Nanobody mutations at the surface of an actinomycete thioesterase

The target was a thioesterase superfamily protein from Actinomycetes, with the sequence: MTDEQLRTRHGKSLRYMFTKVPFVAALGLELVQWDTEGVVTVRMPVSDLADNGGGTPHGGAIATLLDTAGAAAVWNGHDYERGTKGSTVSLSVNYLGAARGEAVTAEARCVRRARELNYALIEAVSESGRPVASAILTYRIVP

The starting binder was a nanobody, numbered sequentially rather than by an antibody scheme: QVQLVESGGGVVQPGRSLRLSCAASGFIFSSRAMGWYRQAPGKQRELVASILSSPGITNYADSVKGRFTISRDNSKNTMYLQMNSLKPEDTAVYYCATIIFELGGYEEYWGQGTQVTVSS

Predicted starting complex, target first:
């Protein structure tokens, strides 16, 4: 597989996550940047679905943003010889602040690629730059 | 140690322009969201503009939209605020700020501020 063919396949994996995964699509999660392998930026817009009932994002919606961004970072630069079937093993979230009436942007970095286990760090800020959450994701990919 | 140093303030007539700079050191600038805040006498400090890391998504206070432009140059570790069509209401001390995630939390860092005065 040429480098160009590999990057095309990375793009397909990422587009699938944001267009064909129903919960991700329902929250309107947007892949904003993936040019650097192992790094992605994902945006969660303001929506009624994501709301906690008090004008800020539900903790579960934030967790979905962090999980999706971390998984996307793992797939962005993945060596498909290692496998094509992925799942979250663990996600540990620190909730650091509310994003009242604001979109939330997560930046995720894949920091380690072991045999099957992949590790990502995710940091999320509100549109005005306030801290919202941080997380560590363990993501397994198998044949 | 994190340092943020603002420059470019001054006294200008209404309708003129100024460009503020924020020189940053002691952290990985290209990975951090940055913001400009201002505080006028007798008022609370308010966000003026913010710029996220990559991509550089920007946000502006309503009072400055269309007149101010935030930008960053990661190769120079510097954030800018281009302030056009200045009004007397823009008179304030302008601060740059950032947050840095650490140990399950975060810390906020602020510059010393630079004075902008708009008067005839």
């Amino acid at each position: 597989m040429t480098d160009e063919q590999l990057r095309t396949r990375h793009g397909k994996s990422l587009r699938y996550m944001f267009t064909k995964v129903p919960f991700v699509a329902a929250l309107g999660l947007e892949l904003v940047q993936w040019d650097t392998e192992g790094v992605v930026t994902v945006r969660m817009p303001v929506s009624d679905l994501a709301d906690n009932g008090g004008g800020t994002p539900h903790g579960g919606a934030i967790a979905t943003l962090l999980d999706t961004a971390g998984a996307a970072a793992v797939w962005n630069g993945h060596d498909y010889e290692r496998g094509t079937k992925g799942s979250t093993v663990s996600l540990s979230v620190n909730y650091l602040g509310a994003a009242r009436g604001e979109a939330v942007t997560a930046e995720a970095r894949c920091v380690r690629r072991a045999r099957e286990l992949n590790y990502a760090l995710i940091e999320a800020v509100s549109e005005s730059g306030r801290p919202v959450a941080s997380a560590i994701l363990t993501y397994r990919i198998v044949p | 140690q994190v340092q943020l140093v603002e420059s470019g303030g001054g006294v200008v007539q209404p309708g003129r322009s100024l460009r503020l700079s924020c020189a940053a050191s002691g952290f990985i600038f290209s990975s951090r969201a940055m913001g400009w805040y201002r505080q006028a006498p007798g008022k609370q400090r308010e966000l003026v503009a913010s710029i996220l890391s990559s991509p550089g998504i920007t946000n502006y206070a309503d009072s400055v939209k269309g007149r101010f432009t935030i930008s960053r140059d990661n190769s120079k570790n510097t954030m800018y605020l281009q302030m056009n069509s200045l009004k007397p209401e823009d008179t304030a001390v302008y601060y740059c700020a950032t947050i840095i995630f650490e140990l399950g939390g975060y810390e906020e860092y602020w510059g010393q501020g630079t004075q902008v005065t708009v008067s005839s």

Nothing was assayed, and all structures and effects on binding were computed predictions.

The first variant, P55Y+F101N, was predicted to worsen binding greatly. In the starting design, P55 in binder CDR2 lay against target V32 and T41, while F101 in CDR3 contacted target L96, E123, V125, P131 and S134. The mutated binder could not be placed reliably. Replacing a broad aromatic ring with a small polar amide probably cost much of that packing, although the tyrosine may have contributed. The starting design remained the baseline.

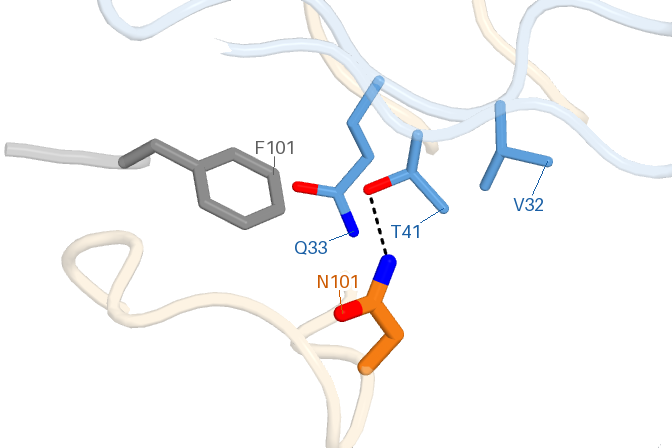
F101N near target V32, Q33 and T41, with the old binder laid onto the new pose, the old side chain gray, the new one orange and target residues blue. Only one of the repeated predictions is pictured each time, with dashes for its possible hydrogen bonds; the text follows the consensus of the predictions, so the two can differ.

In the A33Y+L52F variant, predicted recognition of the target was better. Binder A33 in CDR1 had only grazed target G129, whereas Y33 packed against target V125. In CDR2, F52 kept the leucine's contacts with target T105 and V125. Binder Y37 gained a hydrogen bond to the backbone of target G129, and binder S53 gained bonds to target E107 and R109. In exchange, binder S50 lost its contacts with target E127 and S128, and binder S54 its backbone bond to target T41. The two rings may together have covered the hydrophobic V125 more fully. This variant became the baseline.

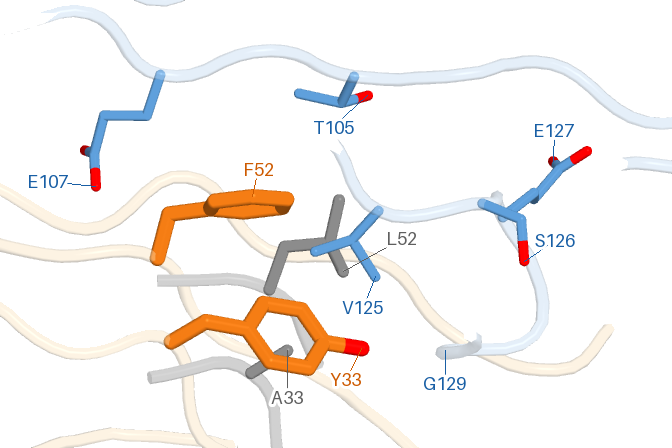
A33Y+L52F with target T105, E107, V125 and G129.

The sequence containing S31F+F52L was predicted to bind far more loosely. The backbone of binder S31 had hydrogen-bonded to target R109, and binder F52 had covered target T105 and V125, but no dependable arrangement now emerged. Because leucine had been accommodated in the starting design, the bulky F31 was a plausible cause, though the two effects were not separated.

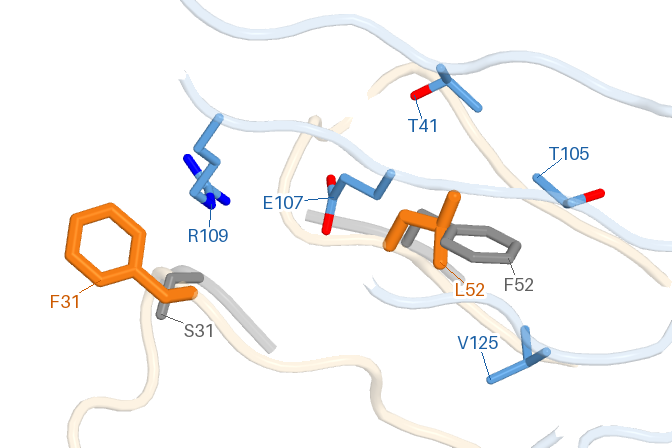
S31F+F52L with target T105, E107, R109 and V125.

The single mutation F101Y was predicted to worsen binding. The tyrosine kept the phenylalanine's contacts with target L96, E123 and S134 but lost the one with P131. Since the side chains differ only by a hydroxyl, this partly hydrophobic site appeared to suit a ring without a polar tip.

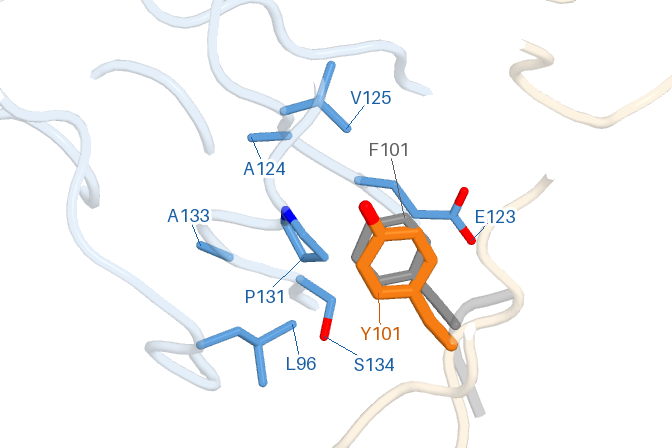
F101Y with target L96, E123, P131 and S134.

In the F52Q+F101N variant, modelled recognition was far poorer. Amides replaced two binder rings, one resting on target T105 and V125 and the other on the target patch around L96 and P131, and the binder's position became uncertain. The loss of nonpolar surface from two loops at once was the likely explanation.

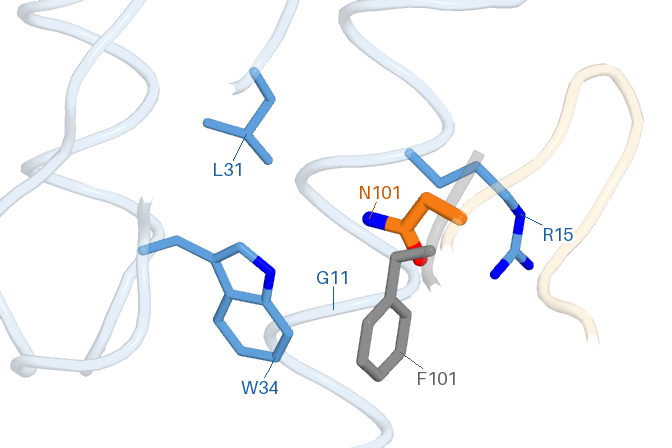
F101N near target G11, R15, L31 and W34, with the old binder laid onto the new pose.

The sequence containing F52W+Y106R was expected to bind much more loosely. In the baseline, binder F52 met target T105 and V125, and Y106 in binder CDR3 lay against target L96 and P131. The variant gave no trustworthy complex. Tryptophan may have been too large for the first site, or a flexible, charged arginine ill suited to the nonpolar second.

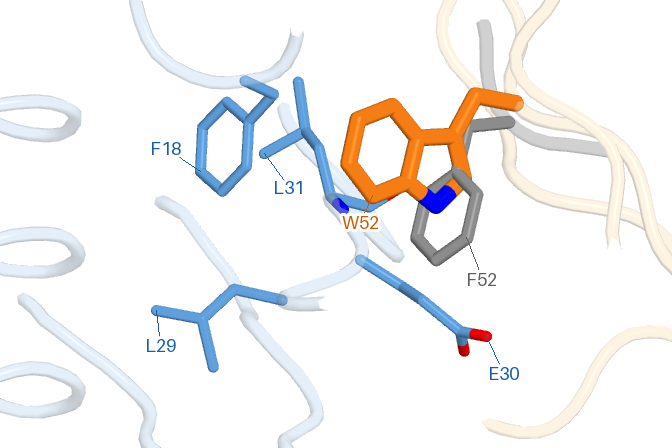
F52W near target F18, L29, E30 and L31, with the old binder laid onto the new pose.

The CDR2 pair S53N+S54F was predicted to weaken binding severely. Binder S53 had hydrogen-bonded to target E107 and R109, while binder S54 had no persistent partner in this baseline. With the variant's orientation unresolved, the cause could only be inferred: asparagine may not have reproduced the short reach of the serine hydroxyl, and phenylalanine may have crowded the loop.

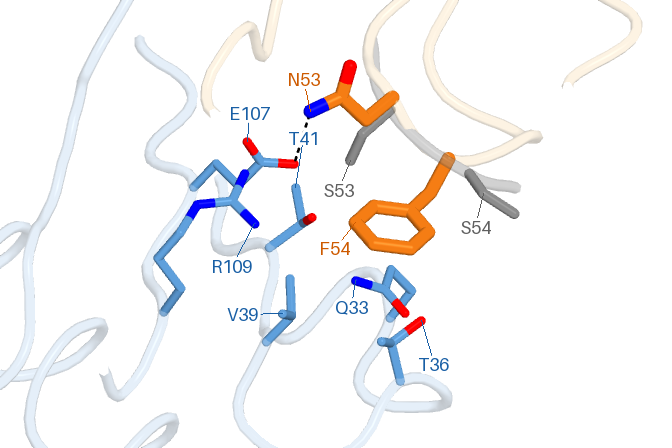
S53N+S54F near target Q33, T41, E107 and R109, with the old binder laid onto the new pose.

In the I57D+G105L variant, computed recognition was much poorer. I57 in binder CDR2 had packed against target V32 and Q33, and G105 in CDR3 had just brushed target L96. No reliable binding mode remained. Aspartate put a charge where a hydrophobic contact had been, and leucine added bulk where there had been no side chain, so either could have been responsible.

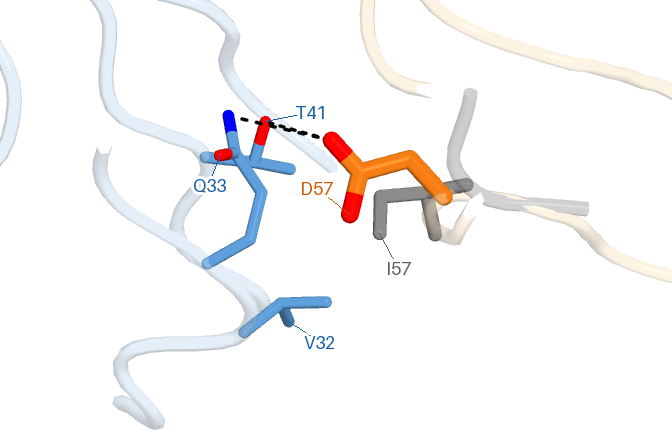
I57D with target V32, Q33 and T41.

The sequence containing G105M alone was predicted to bind far more loosely. The glycine's marginal contact with target L96 gave way to no lasting contact from methionine, and binder N59 lost its hydrogen bond to the backbone of target E127. These modest changes did not fully explain so large a decline. Glycine may have permitted a CDR3 conformation that larger residues disfavor, which would also fit the result with leucine.

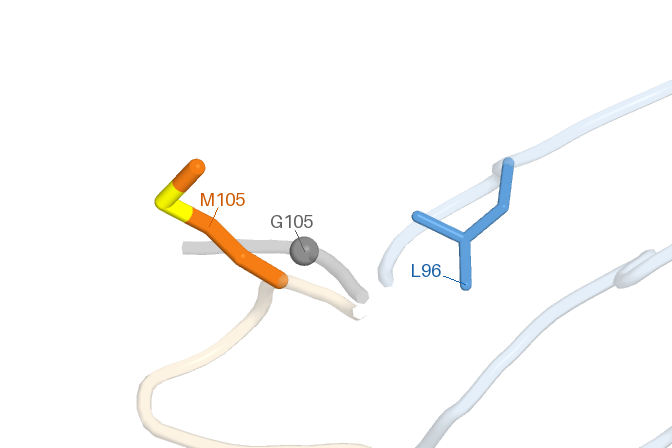
G105M with target L96.

The combination F101N+Y106M was predicted to impair binding greatly. Both binder rings had rested on target L96 and P131, with F101 also reaching target E123 and S134, and without them the binder found no well-defined position. Every variant containing F101N had fared similarly, which suggested a need for the ring, although that mutation was never examined alone.

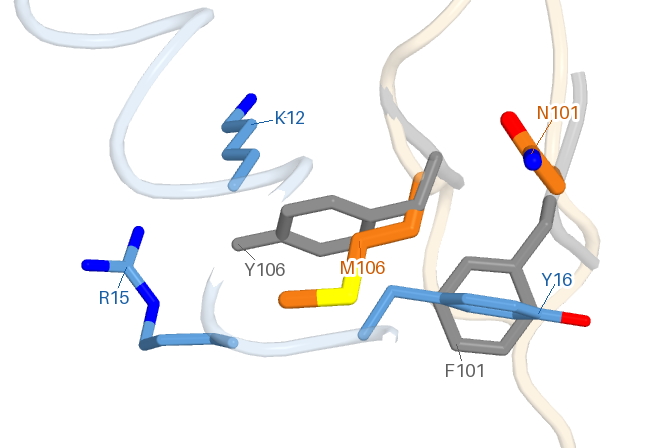
F101N+Y106M near target K12, R15 and Y16, with the old binder laid onto the new pose.

In the S31E+R32K variant, predicted recognition was better. Binder S31 had bonded to target R109 through its backbone, whereas E31 packed against that arginine. Binder K32 preserved the salt bridge that R32 had made with target E123. CDR1 thus presented an opposite charge to each of these target residues, a plausible source of the gain, although E31 formed no salt bridge and neither mutation was isolated. Both joined A33Y+L52F in the baseline.

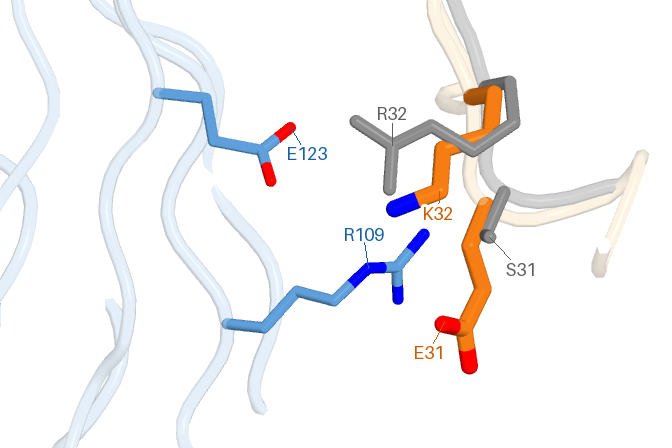
S31E+R32K with target R109 and E123.

The sequence containing G104F was predicted to bind about as tightly as this new baseline. Binder G104 had lightly touched target N94 and L96. The phenylalanine found no consistent partner, though the backbone of binder L103 gained a hydrogen bond to target N94. Unlike position 105, this position seemed to accept bulk, but without clear benefit, and the mutation was not retained.

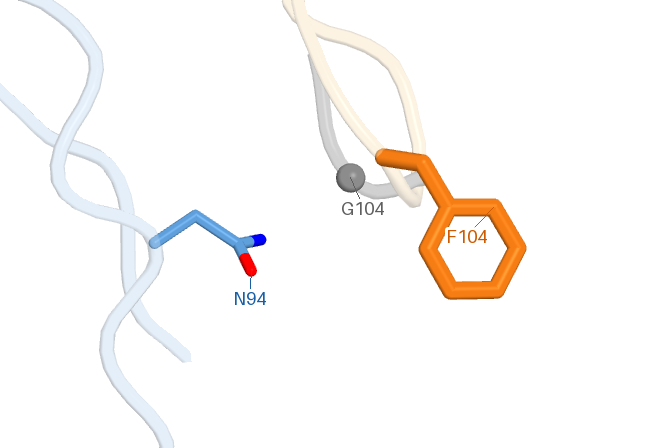
G104F with target N94.

The conservative pair S54T+I57V was predicted to improve binding. In the current baseline, binder S54 lay against target Q33 and made backbone and side-chain hydrogen bonds to target E107. Threonine kept these and added a bond to target T41. Binder V57 retained the isoleucine's contacts with target V32 and Q33 and also reached T41. The two compact, branched side chains may have seated CDR2 more closely against the target's strands, and both were carried forward.

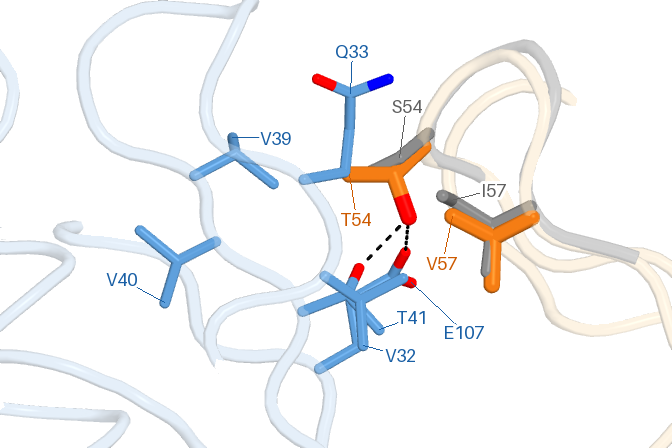
S54T+I57V with target V32, Q33, T41 and E107.

In the E31R+S53R variant, modelled recognition was far poorer. Binder R31 lost the contact that glutamate had made with target R109. Binder R53 kept a backbone bond to target E107, but exchanged the serine's side-chain hydrogen bonds to E107 and R109 for packing that brought its positive charge close to R109. Repulsion and lost hydrogen bonds probably outweighed a new contact between binder T54 and target V39.

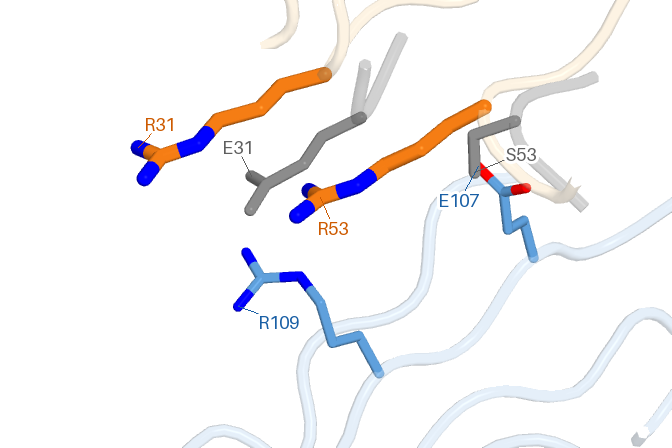
E31R+S53R with target E107 and R109.

The sequence containing E31Q+Y33P was expected to bind much more loosely. Binder Q31 still lay against target R109 and added a backbone hydrogen bond to it, but lacked the complementary charge. Binder P33 gave up the tyrosine's packing on target V125 and scarcely reached target E107. Loss of the ring, perhaps with backbone distortion from proline, seemed the likelier cause, although neutralizing position 31 may also have mattered.

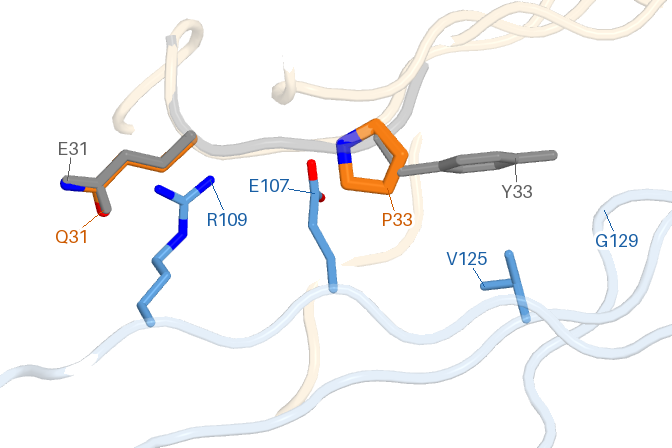
E31Q+Y33P with target E107, R109, V125 and G129.

The mutation P55G was predicted to improve binding. The backbone of binder P55 had hydrogen-bonded to target Q33, whereas glycine made no stable contact, and binder T54 also lost its packing against Q33. The contacts therefore did not explain the gain. Removing the proline's constraint may have let CDR2 settle with less strain. The mutation was kept.

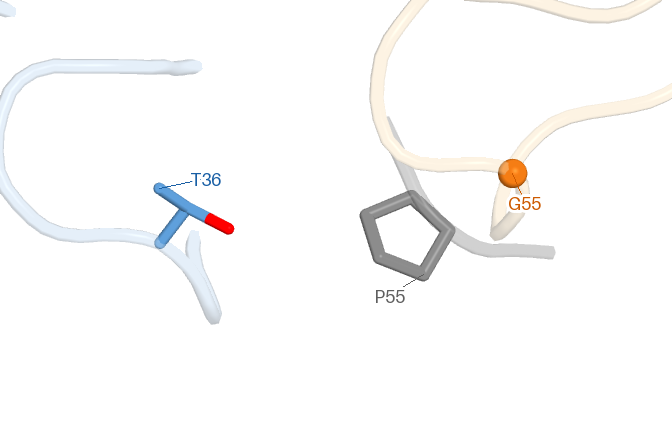
P55G with target T36.

The best design overall carried S31E+R32K+A33Y+L52F+S54T+P55G+I57V. It was predicted to bind far better than the starting nanobody, and its interface was modelled with confidence.

Its sequence was: QVQLVESGGGVVQPGRSLRLSCAASGFIFSEKYMGWYRQAPGKQRELVASIFSTGGVTNYADSVKGRFTISRDNSKNTMYLQMNSLKPEDTAVYYCATIIFELGGYEEYWGQGTQVTVSS

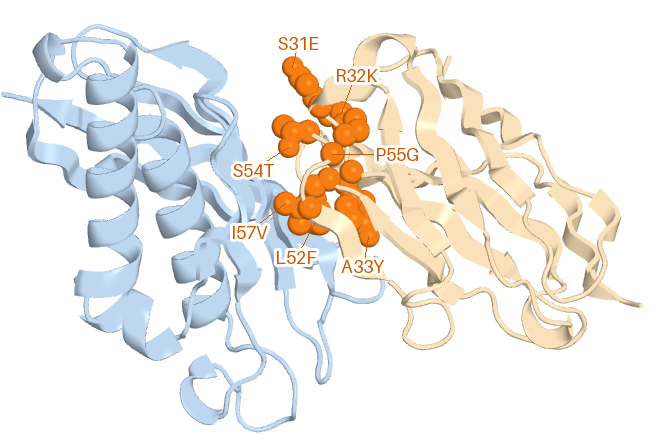
The final complex, with the target pale blue, the binder pale orange and the side chains that differ from the start shown as orange spheres.

Taken together, the predictions favored aromatic side chains over two largely nonpolar patches, with binder Y33 and F52 around target V125, and binder F101 and Y106 on target L96 and P131, supported by binder I99. At position 101, phenylalanine was preferred even to tyrosine. The target's charged residues were best met by an acidic binder residue at 31 beside R109, a basic one at 32 paired with E123, and a small hydroxyl at 53 bonding to both E107 and R109. Further along CDR2, the favored combination was threonine at 54, glycine at 55 and valine at 57, the last lying against target V32, Q33 and T41. Binder Y37, L47 and N59, which were never varied, engaged the target loop from E127 to G129.

The predictions disfavored bulk at binder position 105, as well as variants that removed the aromatic rings, placed arginines near target R109, introduced a charge at 57, or put larger rings at 31, 52 or 54. Most of these preferences were inferred from paired mutations, and only those at binder positions 55, 101 and 105, along with the tolerance at 104, rested on single changes.